# Nanobody designs against a putative transcriptional regulator from Salmonella enterica

Target, a putative transcriptional regulator from Salmonella enterica (possibly one domain of it): MSEGFRNELEALAAPSREHRRLEAGVMKALLVQLCDGHYLSVAVMEILLGRKAQSIRQNYLKPMVDSKQLKLAFPNKPNSPKQGYTLS

Starting nanobody, numbered sequentially along the chain: DVQLVESGGGLVQPGGSLRLSCAASGDILRFLTLGWYRQAPGKQRELVATINYVGITNYADSVKGRFTISRDNAKNTVYLQMNSLRPEDTAVYYCNAGRRLAVGIYRDYWGQGTLVTVSS

Predicted structure:
């Protein structure tokens, strides 16, 4: 991940780090922006969003994959430690 | 590939209201900014209102307190509620969406416009 790409993602995710709570719709919009055009791991999202990986996975990533808004890098290994998420 | 289609324009008397709609062919969550611009005859296109990906709005001074931008993510639609309309609001109104394609690369999409005429 280039430094310019990292800086852009950090700027996009800033509202999540700056506010203890965001509306679920705002968090969903934020995740859509982060995952558009590339794969991100939940570990990277945890850093960018300032939220626990389990919370991100349970509250947003799983429902968004189930509704086919996101897709997995490794759909046959859903629990892979290398798993990534992108927009469908 | 992304198409924006405005509707809701028409003829209205001063003091009246209109609600413009902009239907997007894709998921509007993919846009950093959604907005409305207008162009009156012989004038340059000007910003009316924007709403960003986290819901922060911005308005031109000339419309503050009278116009409200909103969006319905489930319907992939952006709205402009226009109240207390004046003849100076007469223009073609354009929906705009801005998307980040890659680092430092942005693309704007525009609708074809919908005419609003405010006249007695």
């Amino acid at each position: 991940m280039s430094e310019g790409f990292r800086n852009e993602l950090e700027a996009l995710a800033a509202p999540s780090r700056e506010h203890r709570r965001l509306e679920a719709g705002v968090m969903k919009a934020l995740l859509v922006q982060l995952c558009d055009g590339h794969y991100l791991s939940v570990a990277v999202m945890e850093i960018l969003l300032g939220r626990k990986a389990q919370s991100i996975r349970q509250n947003y990533l799983k429902p968004m994959v189930d509704s086919k808004q996101l897709k997995l890098a490794f759909p046959n290994k859903p629990n892979s430690p290398k798993q990534g998420y992108t927009l469908s | 590939d992304v198409q924006l289609v405005e509707s809701g324009g028409g003829l209205v008397q001063p003091g009246g209201s209109l609600r413009l709609s902009c239907a997007a062919s894709g998921d509007i969550l993919r846009f950093l900014t959604l907005g409305w611009y207008r162009q009156a005859p012989g004038k340059q296109r000007e910003l009316v209102a924007t709403i960003n990906y986290v819901g922060i709005t911005n308005y031109a001074d000339s419309v503050k307190g009278r116009f409200t931008i909103s969006r319905d993510n489930a319907k992939n639609t952006v709205y402009l509620q226009m109240n207390s309309l004046r003849p100076e609001d007469t223009a073609v109104y354009y929906c705009n969406a801005g998307r980040r394609l890659a680092v430092g690369i942005y693309r704007d999409y525009w609708g074809q416009g919908t005419l609003v005429t405010v006249s007695s």

Every structure and effect described here comes from computational prediction, and none has been measured.

## The CDR loops around target Gln33

The first design makes the substitutions L29Y/R30F/R99Y in the starting nanobody, which is the initial incumbent. Binder Leu29 rests against target Lys28, Ala29 and Val32, and Arg30 against target Leu87. Both hydrogen-bond through the backbone to target Gln33, while Arg30 and Arg99 form salt bridges with target Asp36. Predicted binding is far weaker, and no reliable pose emerges. Aromatic rings cannot replace the charge pairing and may crowd the site, but the individual effects cannot be separated.

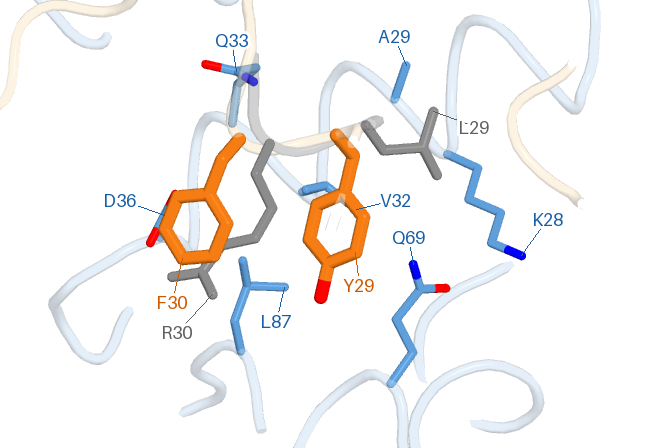
L29Y/R30F laid onto the earlier pose near target Val32, Gln33 and Asp36, with old side chains gray, new ones orange and target residues blue. Each close-up shows one of several predicted models, with close polar atoms joined by dashes; the text follows the consensus of the predictions, so the two can differ.

R30S/L32P/L101K again changes the CDR1 arginine that pairs with target Asp36. Binder Leu32 lies against target Gln33, and Leu101 has no steady contact. The combination is predicted to be very harmful, leaving the nanobody without a dependable placement. Proline restricts the backbone and might distort CDR1, though it is not tested alone.

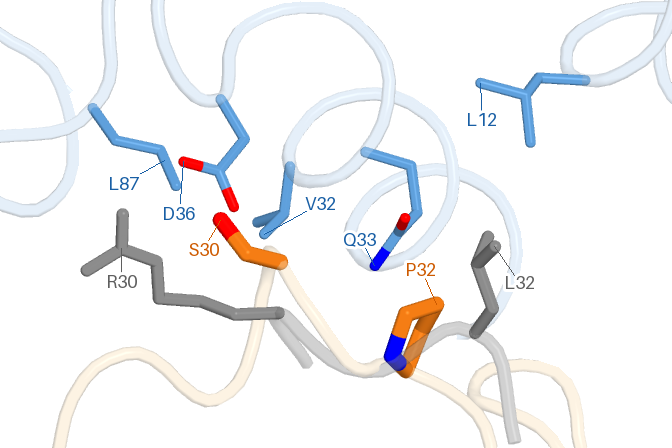
R30S/L32P laid onto the earlier pose, beside target Leu12, Gln33 and Asp36.

L29F/Y53R/R100G alters all three CDRs, including the Leu29 contact with target Lys28, Ala29 and Val32. Binder Tyr53 touches target Leu12 and Gln33 and hydrogen-bonds to the Leu12 backbone. Arg100 lies along target Glu8, forms a salt bridge with it and hydrogen-bonds to the Gln33 backbone. Predicted binding falls steeply, and the pose becomes uncertain. Disturbing so much of the interface together probably leaves too little to hold it.

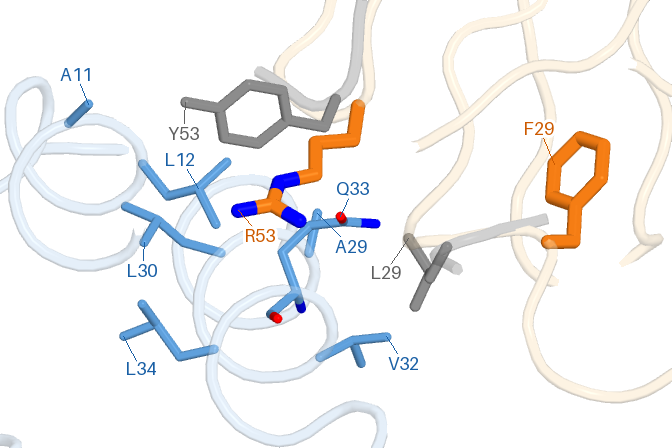
L29F/Y53R laid onto the earlier pose, near target Leu12, Ala29, Val32 and Gln33.

In D27E/L32W/G104S, the outgoing Asp27 hydrogen-bonds to target Gln69, Leu32 contacts target Gln33, and Gly104 only grazes target Glu8. This design also has much weaker predicted binding and no trustworthy pose. The bulky tryptophan could be responsible, as could the longer acid or the loss of glycine's flexibility.

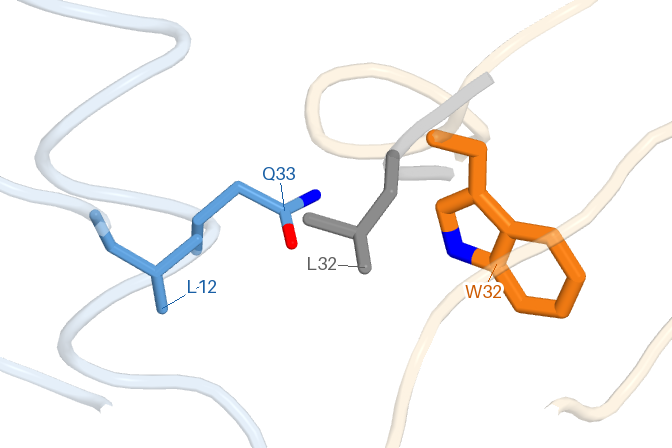
L32W laid onto the earlier pose, next to target Leu12 and Gln33.

## Around target Glu8, Leu12 and Gln33

R100W changes only the binder arginine that links target Glu8 to the backbone of target Gln33. The substitution is predicted to be severely harmful, and the complex has no convincing arrangement. Tryptophan offers a large surface but no positive charge, which suggests that this position needs arginine's reach and its polar tip.

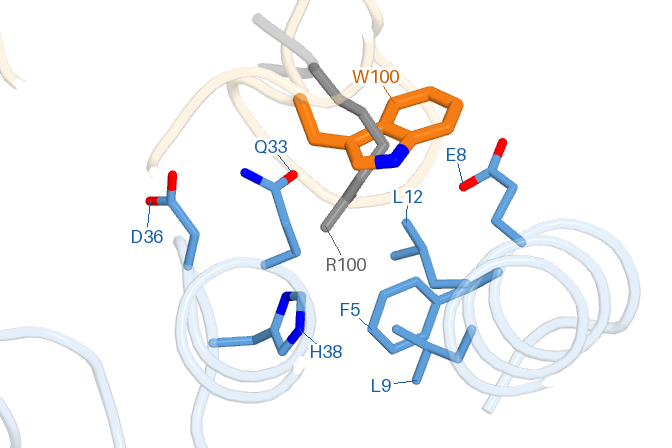
R100W among target Glu8, Leu12, Gln33 and Asp36.

L32K replaces the binder leucine lying against target Gln33. Predicted binding is stronger, and this design becomes the incumbent. Lys32 now contacts target Leu12, while binder Tyr106 loses its hydrogen bond to target Glu8. Lysine's flexible hydrocarbon stem may fit against Leu12 while leaving its charge in water, and no new salt bridge appears.

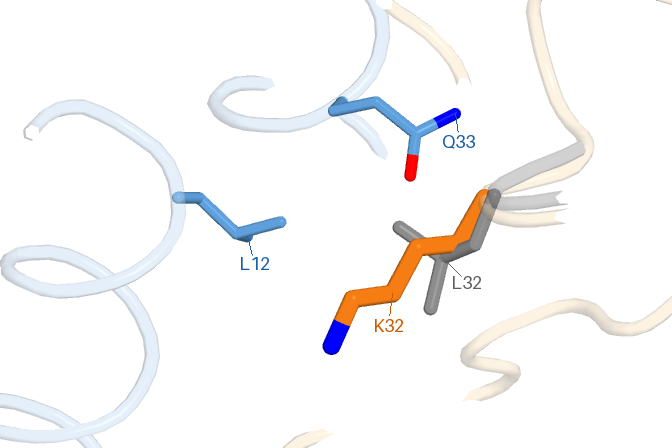
L32K beside target Leu12 and Gln33.

Y53F/R100E/V103N comes next. In the incumbent, Tyr53 touches target Leu12, Leu30 and Gln33 and bonds to the Leu12 backbone, Arg100 pairs with target Glu8, and Val103 meets target Phe5. The set is predicted to be strongly harmful, and no pose can be relied on. Placing an acid opposite Glu8 is a likely cause, consistent with R100W. Removing the tyrosine hydroxyl and making position 103 polar may add to the loss.

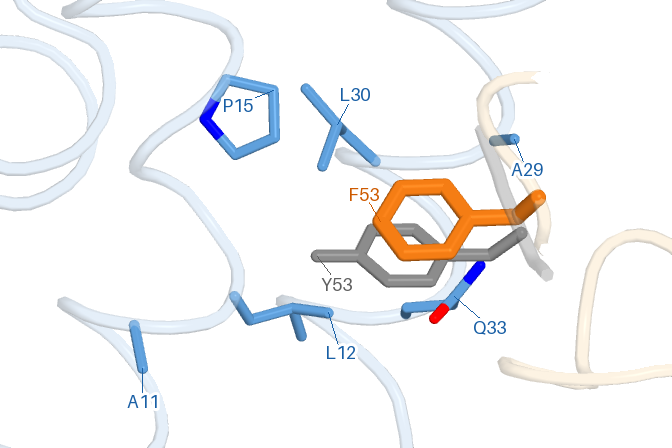
Y53F near target Leu12, Leu30 and Gln33.

F31W enlarges a binder ring that only brushes target Gln33. Predicted binding weakens, so Phe31 stays. Trp31 makes equally marginal contact, and the hydrogen bond from binder Tyr106 to target Glu8 returns. The contacts do not explain the decline.

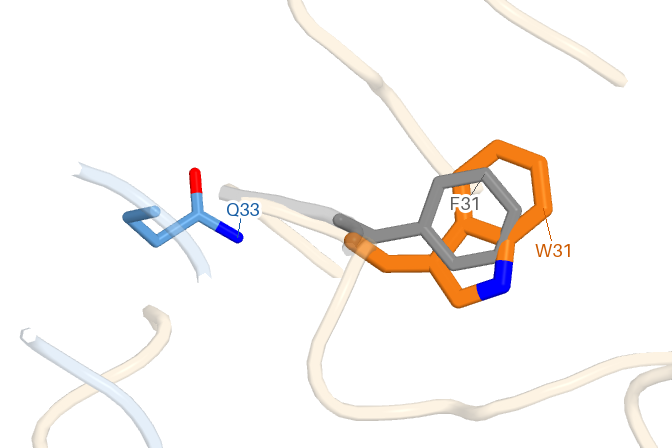
F31W next to target Gln33.

R30I/N52D/A102G removes the binder arginine that pairs with target Asp36, touches target Leu87 and makes a backbone hydrogen bond to target Gln33. Asn52 and Ala102 have no steady contacts. The combination is predicted to be helpful, and all three substitutions enter the incumbent. Ile30 keeps only the backbone bond, Asp52 remains out of contact, and Gly102 skims target Glu8. Binder Arg100 gains contact with target Leu12, perhaps because CDR3 settles differently. No one substitution can take the credit, but the Arg30 salt bridge is evidently dispensable in this setting.

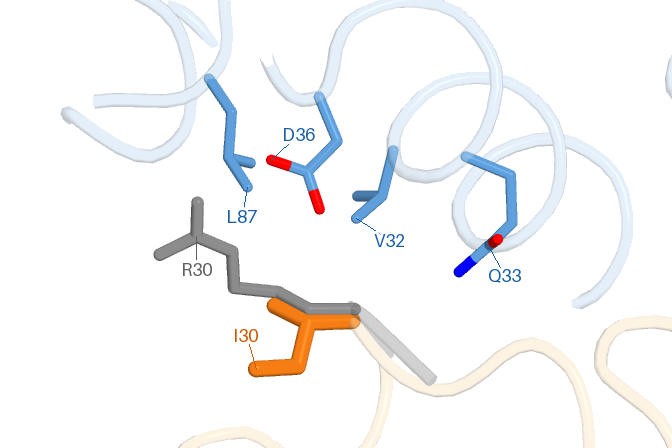
R30I near target Val32, Gln33, Asp36 and Leu87.

## CDR2 and the surface around target Val26

G55L adds a side chain at a CDR2 position that has no steady contact with the target. Predicted binding strengthens, making this the incumbent. Leu55 reaches target Val26, which binder Val54 already touches. The likely benefit is fuller burial of a hydrophobic patch on the target helix.

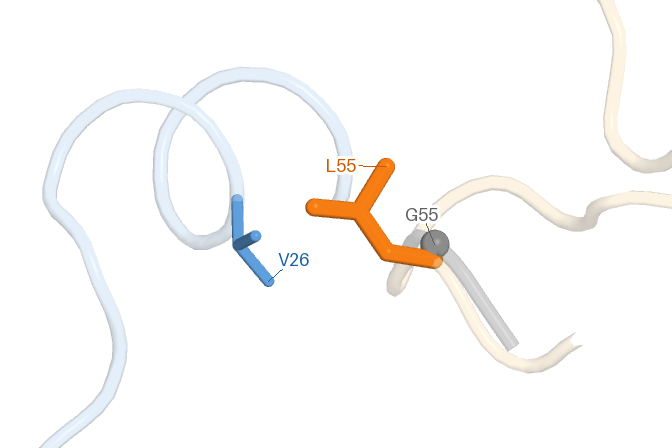
G55L beside target Val26.

D27N/I30V/L55G neutralizes the binder aspartate bonded to target Gln69, shortens the isoleucine whose backbone bonds to target Gln33, and removes the leucine on target Val26. Together they are predicted to be harmful, and the incumbent stands. Val30 retains the backbone bond, but neither Asn27 nor Gly55 holds a steady contact. Undoing the helpful G55L plausibly explains part of the loss, and the missing Gln69 bond may contribute.

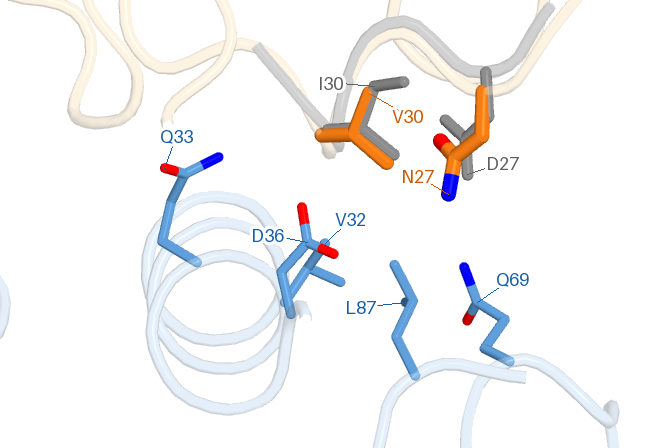
D27N/I30V near target Gln33, Asp36 and Gln69.

F31S/V54Y/V103H replaces Phe31, at the fringe of target Gln33, and two binder valines. Val54 sits against target Pro15 and Val26, and Val103 against target Gly4 and Phe5. Predicted binding is much weaker, with no credible pose. Both valines give way to larger, more polar rings, which may not fit where a compact side chain did.

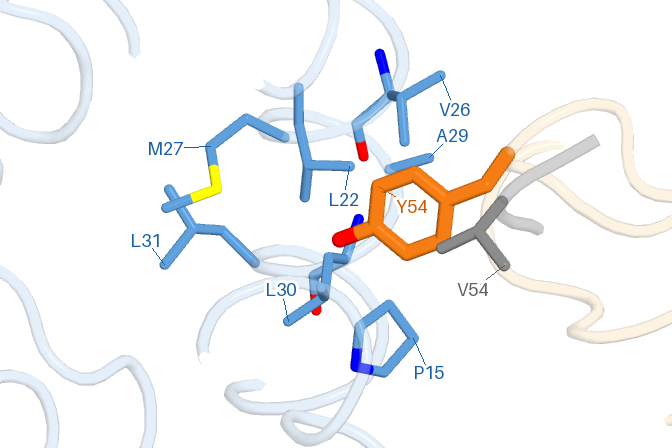
V54Y laid onto the earlier pose, near target Pro15, Val26 and Leu30.

I56T changes a CDR2 residue with no lasting target contact. It is predicted to be harmless, leaving the result about the same and the incumbent in place. Thr56 also stays clear of the target, which probably explains why the added polarity matters so little.

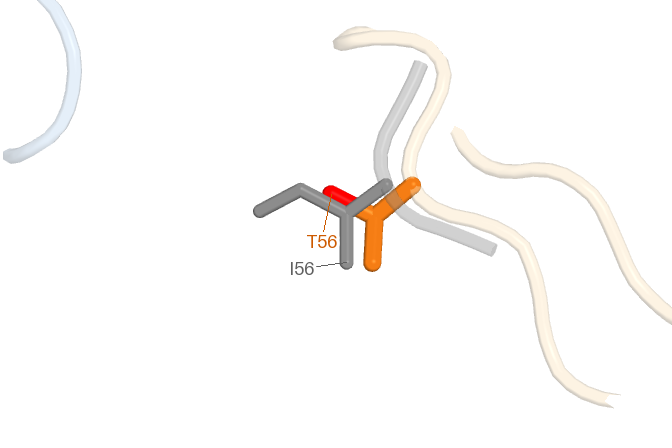
I56T, with no target residue close enough to be drawn.

## CDR3, CDR1 and their target helices

I56T/G98I/L101R combines that substitution with two in CDR3, and none of the outgoing residues steadily touches the target. Predicted binding is stronger, and all three are carried into the incumbent. The new side chains make no steady contact either, but binder Gly104 gains a backbone hydrogen bond to target Glu8. Since I56T alone changes little, the CDR3 pair is the likelier source, possibly through the shape of the loop.

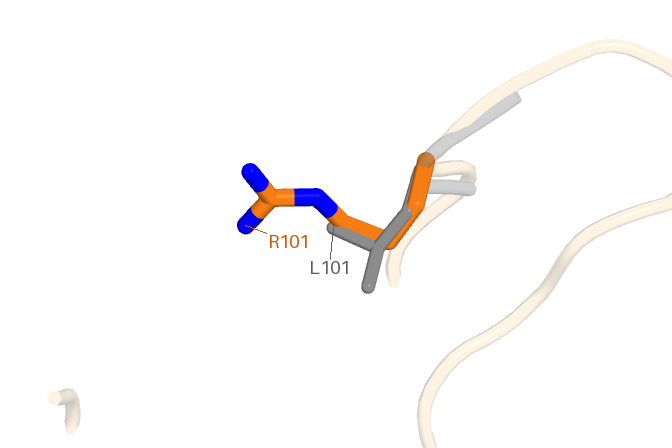
L101R, with no target residue near enough to be shown.

L29P replaces the binder leucine that rests on target Lys28, Ala29 and Val32 and makes a backbone hydrogen bond to target Gln33. The predicted harm is large, so Leu29 stays. Pro29 loses those contacts and touches target Leu87 instead. Binder Ile30 moves against target Ala29 and Val32, and Lys32 against target Gln33. Binder Asp27 loses target Gln69, and Val103 loses target Gly4. Proline is rigid and has no backbone NH, so it probably forces CDR1 into a shifted, poorer fit.

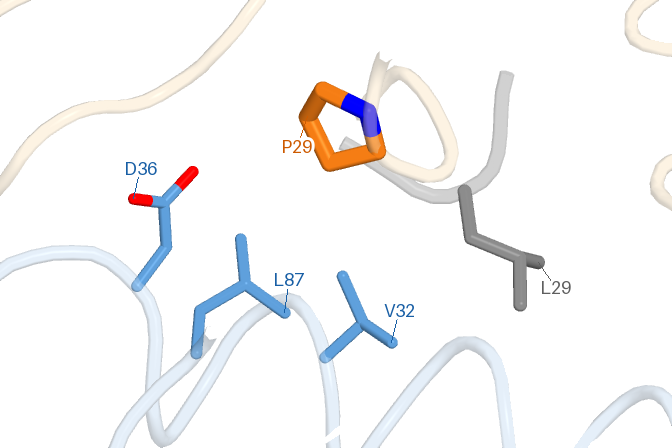
L29P near target Val32, Asp36 and Leu87, with the old binder laid onto the new pose.

F31L puts an aliphatic side chain in place of the binder ring at the edge of target Gln33. Predicted binding is weaker, and the substitution is dropped. Leu31 touches Gln33 just as lightly, so the contacts offer no explanation. With both a larger and a smaller replacement doing worse, phenylalanine may be supporting the nanobody's own loop structure.

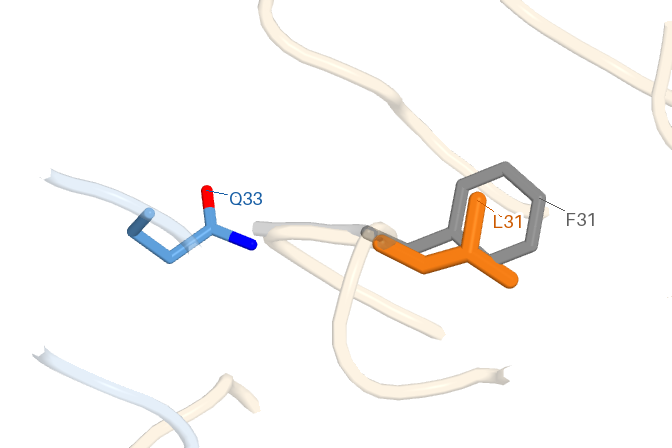
F31L next to target Gln33.

L29I/F31S/V103K changes Leu29, on target Lys28, Ala29 and Val32, along with Phe31 near target Gln33 and Val103 on target Gly4 and Phe5. The trio is predicted to be harmful and is not adopted. Ile29 keeps the nonpolar contacts but loses the backbone bond to Gln33, Ser31 remains marginal, and Lys103 touches only Phe5. Binder Asp27 loses target Gln69, while Ile30 gains target Val32 and Tyr53 gains target Ala29. As with L29P, CDR1 seems to trade hydrogen bonds for other contacts, although any of the three substitutions could be responsible.

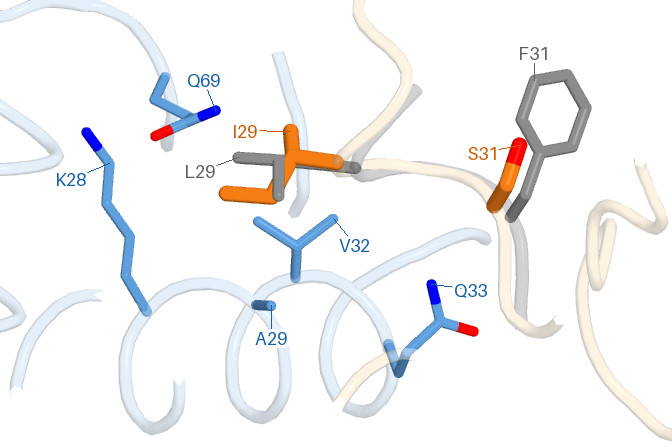
L29I/F31S near target Lys28, Ala29, Val32, Gln33 and Gln69.

## What this target wants from a binder

The best design overall carries R30I/L32K/N52D/G55L/I56T/G98I/L101R/A102G. Its modelled interface is confident, and its predicted binding is far stronger than that of the starting nanobody.

Final sequence: DVQLVESGGGLVQPGGSLRLSCAASGDILIFKTLGWYRQAPGKQRELVATIDYVLTTNYADSVKGRFTISRDNAKNTVYLQMNSLRPEDTAVYYCNAIRRRGVGIYRDYWGQGTLVTVSS

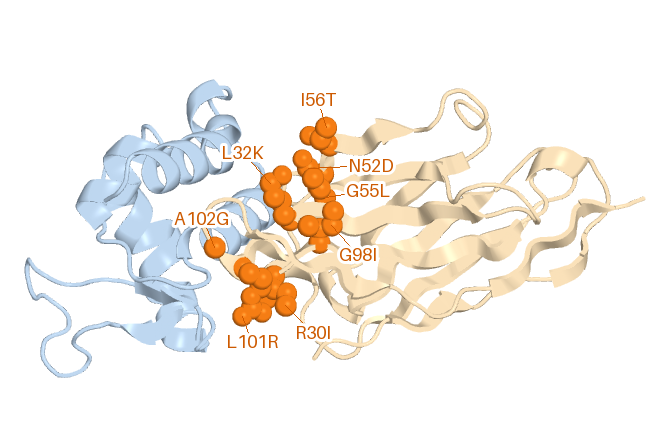
The final complex, with the target pale blue, the binder pale orange and side chains that differ from the start as orange spheres.

The predictions most clearly favor keeping binder Arg100 and Leu29, since a single substitution at either does great harm. Arg100 supplies a long, positive side chain that pairs with target Glu8, touches target Leu12 and bonds to the backbone of target Gln33 and Asp36. Leu29 covers target Lys28, Ala29 and Val32 while holding a backbone bond to Gln33.

Around these, the predictions favor a long, flexible lysine at binder position 32 against target Leu12, and leucine at 55 against target Val26. Phenylalanine is preferred at 31 despite its slight contact. Position 30 can do without its charge, and position 56 tolerates threonine.

Other binder residues are worth keeping on less direct evidence, because they were changed only in combinations. Compact, nonpolar Val54 and Val103 cover target Pro15 and Val26, and target Gly4 and Phe5, respectively. Tyr53 offers both a ring and a hydrogen bond at target Leu12, Asp27 bonds to target Gln69, and Arg99 pairs with target Asp36.

The predictions argue against removing or reversing the charge at binder position 100, putting proline in CDR1, or swapping aliphatic contact residues for bulky rings. They favor preserving the hydrogen bonds to target Gln33 and extending hydrophobic contact at the edge of the existing interface.